# Substitutions in a nanobody designed against a Treponema BrnT family toxin

The nanobody covers a mixed surface on its target, a BrnT family toxin from Treponema. Strands carrying acidic and aromatic side chains form the middle of the site, flanked by loops and by an aromatic patch on the C-terminal helix. Every structure and binding effect described here comes from computation, and none is an experimental measurement.

Target sequence: MGKTVIHGNFEWDSDKAETNKKKHGIAFEEILPMFYSPLFWEQLDTAHSTAEETRYWGIARINGFVVVVCNYMEKKRIRIISARISTKEEERRYEEWCKQFYR

Starting nanobody: QVQLQESGGGLVQAGGSLRLSCAASGTTENINRMGWYRQAPGKEREFVATIRENGLTGYADSVKGRFTISRDNAKNTVYLQMNSLKPEDTAVYYCAVFVVNRSGEVYWGQGTQVTVSS

In silico complex, binder last:
Amino acid sequence: MGKTVIHGNFEWDSDKAETNKKKHGIAFEEILPMFYSPLFWEQLDTAHSTAEETRYWGIARINGFVVVVCNYMEKKRIRIISARISTKEEERRYEEWCKQFYR
Amino acid sequence: QVQLQESGGGLVQAGGSLRLSCAASGTTENINRMGWYRQAPGKEREFVATIRENGLTGYADSVKGRFTISRDNAKNTVYLQMNSLKPEDTAVYYCAVFVVNRSGEVYWGQGTQVTVSS
């Protein structure tokens, strides 16, 4: 377990951030704008949530090109746990969800 | 079934102010984010402001510095303070409520008209 990195309203484990970048090609600094996007789709992570610790999946398109799926916790700061590129099915579901904002 | 009660719209002269409110009821589930969107005639609905349960906010560039979003978590109510209003702010304003426990469902208010005369 590495050090907790504080980046404004966000935080993460430094070792996890490094591992995530190697595995998925995504730096946590790059995805922070997704949390302010009007097209940010959040869902409860039922598999990893407990009574003591609630986790979420968030989905958004970054830089107009790539749809990213992010796992995080929300307390005083948003703690980023992981981020990866979406599957094709996740992207399709995300685009369907987005349609309500353009009608 | 989530129910949204919006209020505060109306007619105001340019430079004036309005305060919108939207109260959510009918759910015991956590509302992790609330926001405001607007739609002018002949245009697509656009983002105005959002606020998270933990207090983090986001604003469209066109309203930064003029509009302030806030929420009362105990009342499940979101507010939009709109200052220095411009004719370009004329639109129907919609409240949006995001409930993560329902597969990220979004509930929309009925909309309230804001008209800014020059």

Residues are numbered sequentially along each chain, without an antibody numbering scheme. In the starting model, the binder's Arg33 (CDR1) and Arg52 (CDR2) form salt bridges with the target's Glu42, and Arg52 also pairs with Glu74. CDR3 lies along the strand running from the target's Trp41 to Leu44. The binder's Phe98, Val106 and Trp108 meet the helical patch of Trp97, Gln100 and Phe101, while framework residues Tyr37 and Phe47 cover the target's Pro38.

Each mutant is compared with its parent, the best design up to that point.

## S103Y

S103Y, in CDR3, is predicted to strengthen binding. Serine and tyrosine both hydrogen-bond to the target's Trp41 through their backbone, and the new ring makes no evident contact of its own. Elsewhere, the binder's Arg33 gains packing against the target's Glu42, while Val100 loses it with Gln43. These shifts do not clearly explain the gain. The mutant becomes the parent.

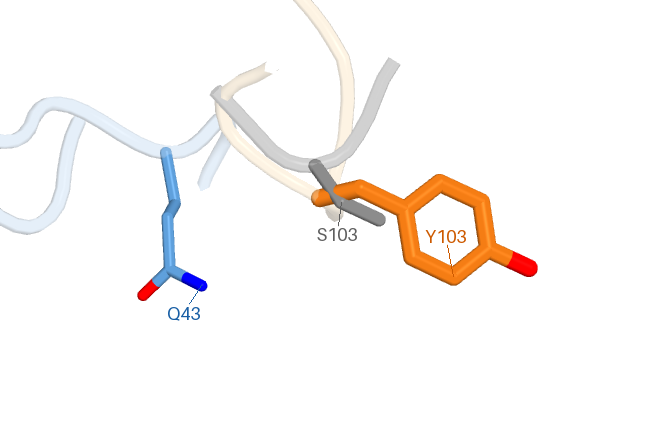
S103Y beside the target's Gln43, with the old side chain in gray, the new one in orange and target residues in blue. Throughout, dashed lines are the polar contacts of just the one model drawn; the description keeps to bonds found in a majority of the models.

## R52F

Replacing the CDR2 arginine, in R52F, is predicted to be deleterious. Arg52 forms salt bridges with the target's Glu42 and Glu74, whereas phenylalanine only packs against Met73. The binder's neighboring Asn54 also loses its hydrogen bond and packing with Glu74. An uncharged ring is probably a poor partner for this acidic part of the site, and arginine stays.

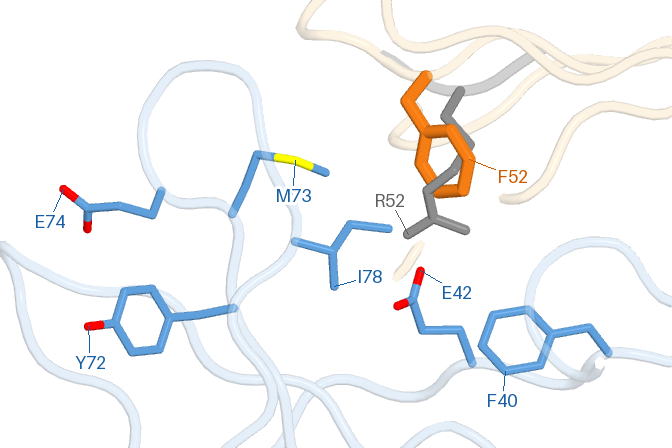
R52F among the target's Phe40, Glu42, Tyr72, Met73, Glu74 and Ile78.

## R102Q

The CDR3 substitution R102Q is predicted to be neutral. Both side chains merely graze the target's Gln43, Leu44 and Thr46, so the charge here seems to contribute little. New packing between the framework's Arg45 and the target's Phe101 brings no net benefit, and the parent is kept.

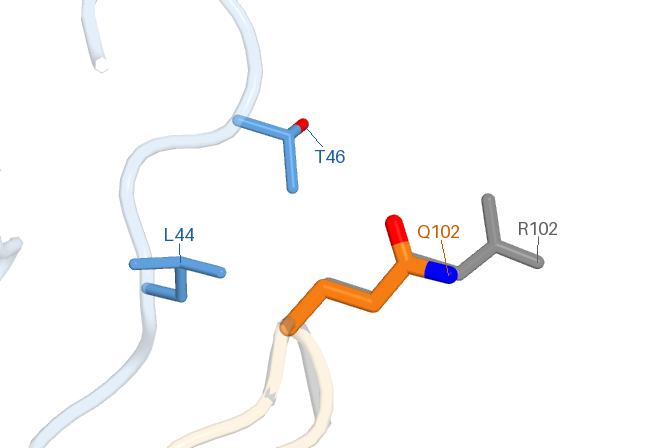
R102Q near the target's Leu44 and Thr46.

## N101E

Binding is predicted to weaken with N101E, also in CDR3. Asn101 makes a backbone-to-backbone hydrogen bond with the target's Leu44, but glutamate has little contact with that residue. The binder's Val100 takes over the bond and shifts its packing from Leu44 to Glu42 and Gln43. This suggests that the loop slips into a less favorable alignment with the strand. Asparagine is retained.

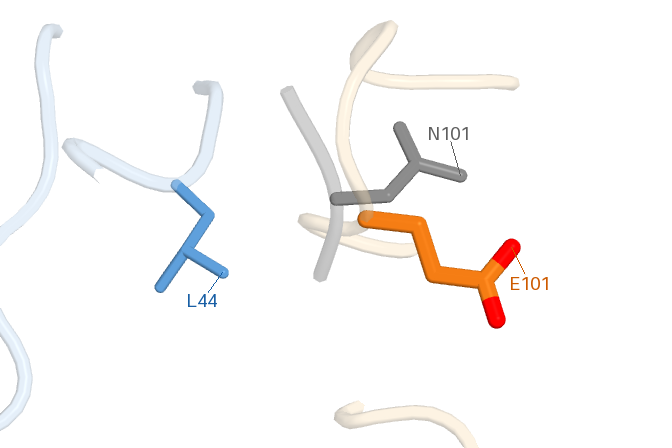
N101E next to the target's Leu44.

## G104K

G104K is predicted to be strongly deleterious. The backbone of Gly104, in CDR3, hydrogen-bonds to the target's Trp41 and Trp97. Lysine loses these bonds and only brushes the target's Gln100. The binder's Phe98 also comes away from Trp97, and its Gln39 loses a hydrogen bond to the backbone of the target's Arg103. Glycine probably allows a close approach that a long side chain prevents, and the substitution is discarded.

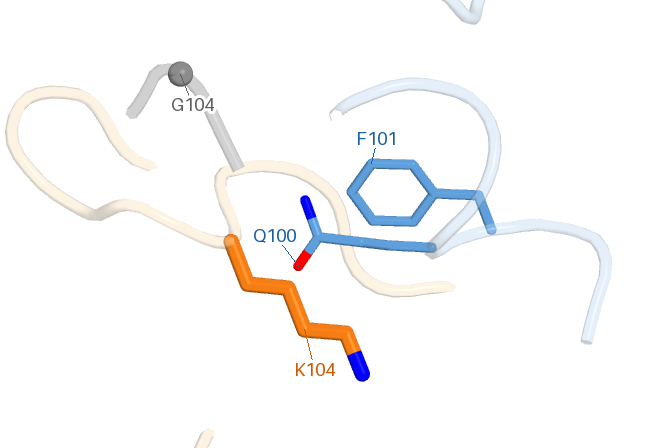
G104K with the target's Gln100 and Phe101, the old binder superimposed on the new pose.

## V100A

Shortening a CDR3 side chain with V100A is predicted to be beneficial. In the parent, valine packs against the target's Leu44 and Tyr56, while alanine sits against Glu42, Gln43 and Tyr56. The binder's Asn32 switches its hydrogen bond from Glu42 to Tyr56. A methyl group may settle against the strand more easily than branched valine does. This mutant, which also carries S103Y, is the new parent.

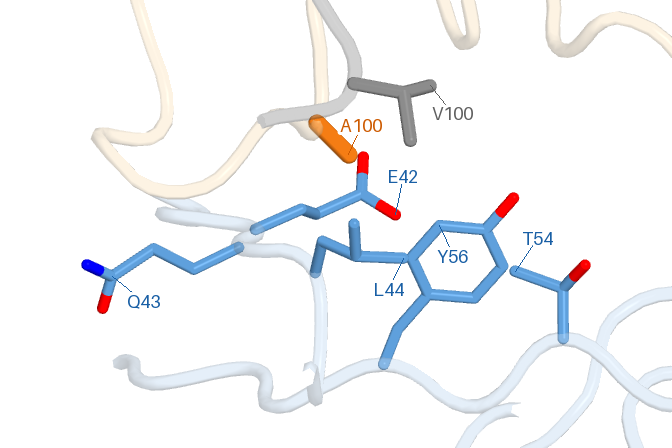
V100A with the target's Glu42, Gln43, Leu44, Thr54 and Tyr56.

## N32F

In CDR1, N32F is predicted to weaken binding. Phenylalanine gives up the asparagine's hydrogen bond to the target's Tyr56 and packs against Glu42, Gln43 and Tyr56. These are exactly the contacts that the binder's Ala100 loses. The ring therefore appears to compete with CDR3 for a surface that is already occupied, and Asn32 remains.

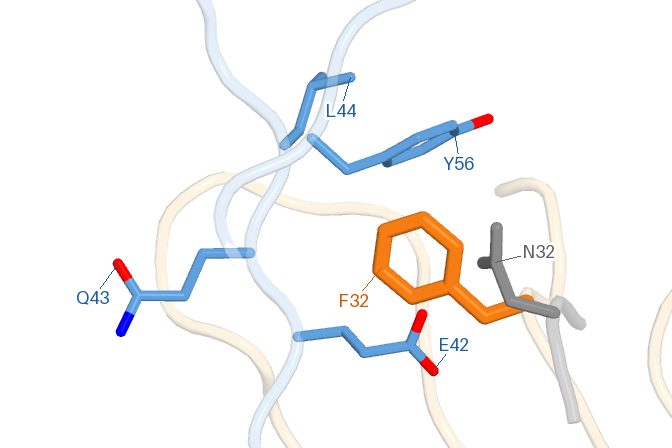
N32F with the target's Glu42, Gln43, Leu44 and Tyr56.

## A100K

A100K is predicted to be deleterious. Lysine keeps the alanine's packing on the target's Glu42 and Tyr56 and adds salt bridges to Glu42 and Glu74, but the Gln43 contact and the hydrogen bond from the binder's Asn32 to Tyr56 disappear. Because the binder's Arg33 and Arg52 already serve these glutamates, another positive charge may add little to offset its bulk. As with valine, the larger residue fares worse than alanine, which is kept.

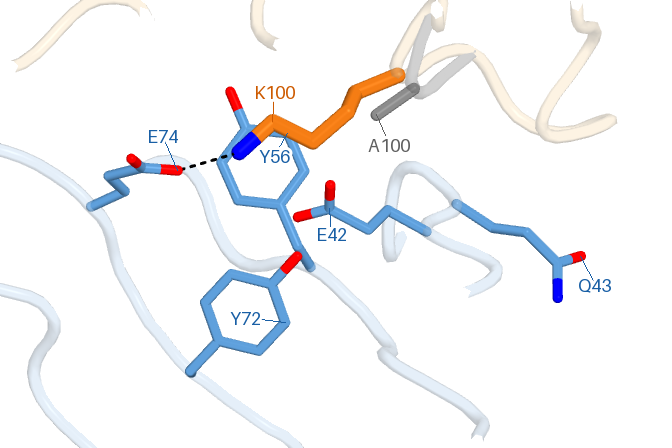
A100K among the target's Glu42, Gln43, Tyr56, Tyr72 and Glu74.

## G58N

The CDR2 substitution G58N is predicted to strengthen binding. Glycine scarcely reaches the target's Tyr36, whereas asparagine packs against it and hydrogen-bonds to its backbone. The binder's Arg52 also gains packing on Glu74 and Ile78, although Asn54 loses its hydrogen bond to Glu74 and CDR3 gives up some packing. A side chain here plausibly fills space that glycine leaves empty. G58N joins S103Y and V100A in the parent.

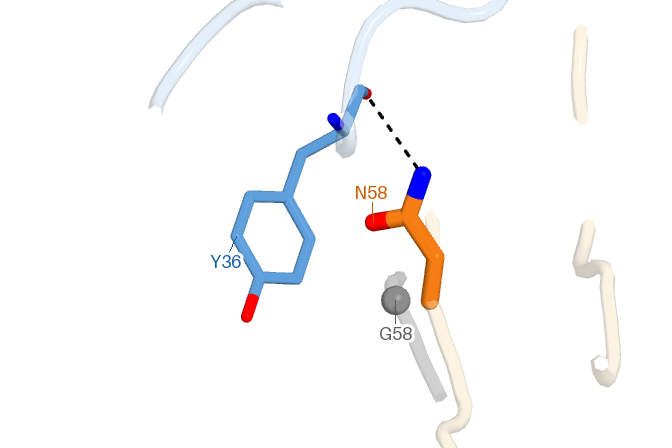
G58N beside the target's Tyr36.

## G104F

A large loss of binding is predicted for G104F. The ring packs against the target's Trp41, but the glycine's backbone bonds to Trp41 and Trp97 are gone. So are the backbone bonds from the binder's Asn101 to Leu44 and from Tyr103 to Trp41. Aromatic packing seems a poor exchange for unseating this stretch of CDR3, and the parent stands.

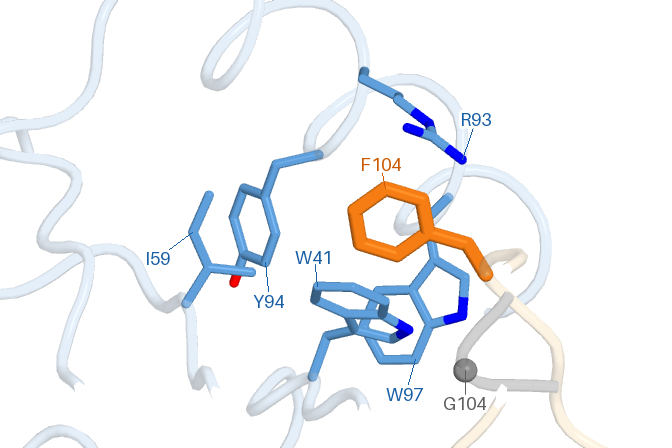
G104F with the target's Trp41, Ile59, Arg93, Tyr94 and Trp97, the old binder superimposed on the new pose.

## G104D

G104D is predicted to weaken binding severely. Aspartate hydrogen-bonds to the target's Trp41 and packs against Trp41 and Gln43, but it loses the bond to Trp97. The binder's Asn101, Arg102 and Tyr103 all lose their backbone bonds to the strand. Since basic, aromatic and acidic replacements are all costly, the likely problem is the presence of a side chain, whatever its chemistry. Glycine stays.

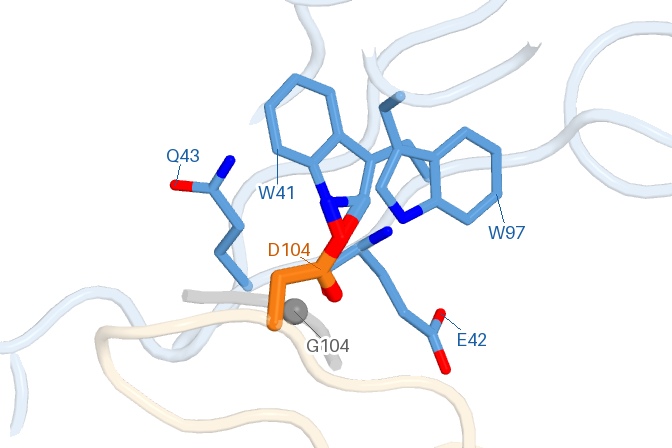
G104D with the target's Trp41, Glu42, Gln43 and Trp97.

## Y103F

Removing a hydroxyl group with Y103F is predicted to be neutral. The backbone hydrogen bond to the target's Trp41 persists, and no other contact changes. The hydroxyl appears dispensable, but with nothing gained the parent keeps tyrosine.

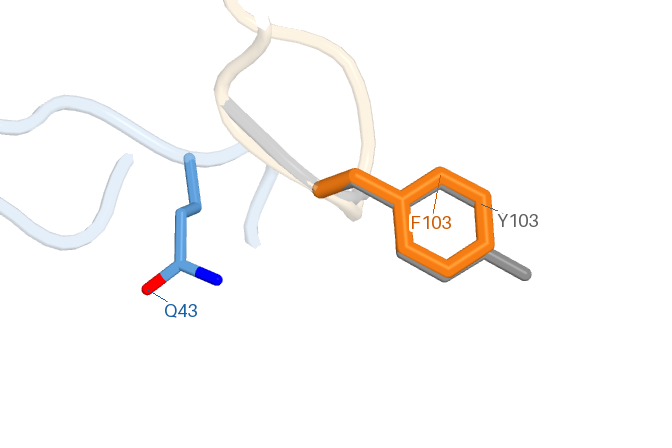
Y103F near the target's Gln43.

## Y103T

Y103T likewise leaves predicted binding about the same. Threonine preserves the backbone bond to the target's Trp41, while the binder's Ala100 and Arg102 gain packing on Gln43 and Thr46, respectively. A ring is thus not needed to match the parent. Tyrosine, phenylalanine and threonine all favor extended backbones more than serine does, which might account for the earlier gain, although the contacts do not establish this. The parent is unchanged.

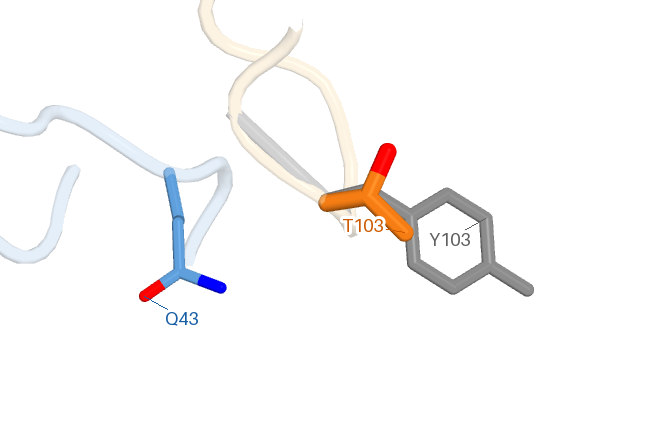
Y103T near the target's Gln43.

## R102Y

For R102Y, the predicted effect is neutral. In the current parent, Arg102 hydrogen-bonds to the target's Gln43 through its backbone, and tyrosine does the same. Together with the glutamine mutant, this suggests that the side chain matters little. Arginine is left in place.

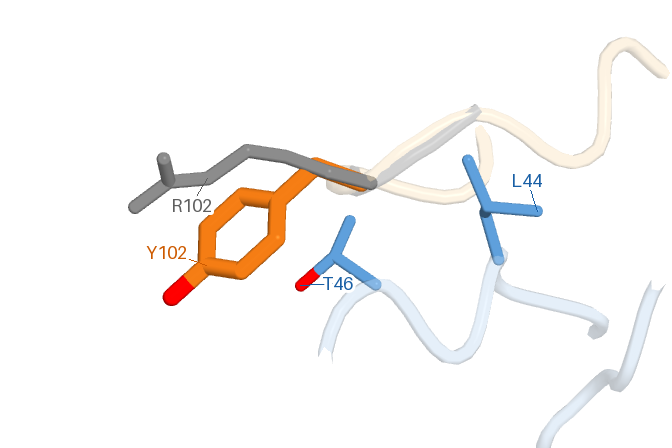
R102Y near the target's Leu44 and Thr46.

## R52L

R52L is predicted to be highly deleterious. Arginine pairs with the target's Glu42 and Glu74 and packs against Glu74 and Ile78, whereas leucine makes only marginal contact with Ile78. The binder's Arg33 also loses its salt bridge to Glu42, and Asn54 moves its packing from Glu74 to Met73. As with phenylalanine, a hydrophobic residue seems unable to sustain the polar network around the glutamates. Arg52 is retained.

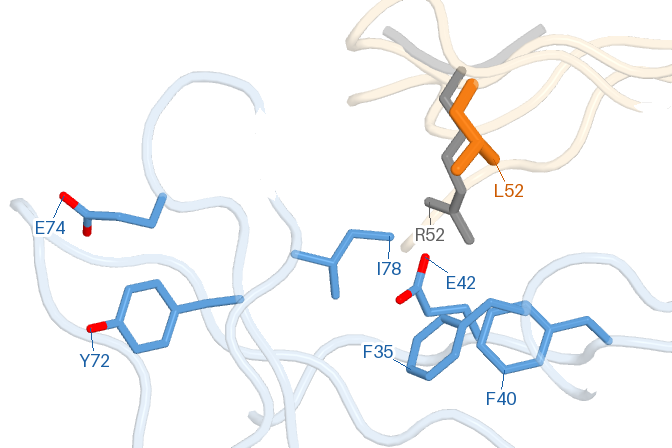
R52L among the target's Phe35, Phe40, Glu42, Tyr72, Glu74 and Ile78.

## N58A

N58A is predicted to have no appreciable effect. Alanine loses the hydrogen bond to the backbone of the target's Tyr36 but still packs against that residue. The advantage of asparagine over glycine may therefore come from packing or from a less flexible backbone, more than from the hydrogen bond. The parent keeps asparagine.

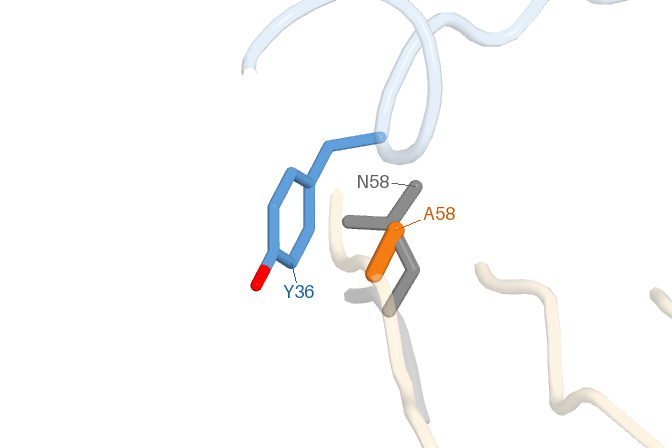
N58A beside the target's Tyr36.

## The resulting design

The best design combines G58N, V100A and S103Y. It is predicted to bind much more strongly than the starting nanobody, and its interface is modelled with confidence.

Final nanobody: QVQLQESGGGLVQAGGSLRLSCAASGTTENINRMGWYRQAPGKEREFVATIRENGLTNYADSVKGRFTISRDNAKNTVYLQMNSLKPEDTAVYYCAVFVANRYGEVYWGQGTQVTVSS

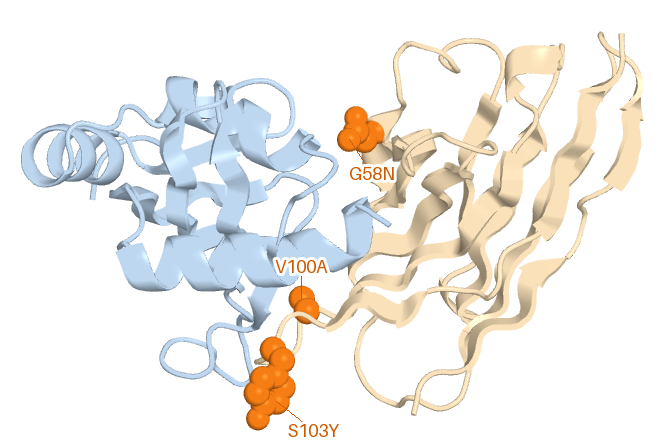
The whole final complex, with the target in pale blue, the binder in pale orange and the side chains that differ from the start as orange spheres.

## What this target asks of a binder

The predictions favor arginine at binder position 52, working with Arg33 to meet the target's acidic Glu42 and Glu74. They also favor a CDR3 whose backbone lies close along the strand from Trp41 to Leu44, with glycine at 104, asparagine over glutamate at 101 and a small alanine at 100. The binder's Phe98, Val106 and Trp108 cover the target's helical patch, though their contribution is untested by substitution.

The modelled interface is more permissive elsewhere. Position 103 does equally well with tyrosine, phenylalanine or threonine, and position 102 accepts arginine, glutamine or tyrosine. At position 58, either asparagine or alanine supplies packing on the target's Tyr36.

The predictions argue against hydrophobic replacements at 52, bulky residues at 32 or 100, and added side chains at 104. On this surface, a new contact or salt bridge is not expected to help if it displaces the interactions already holding the loops in place.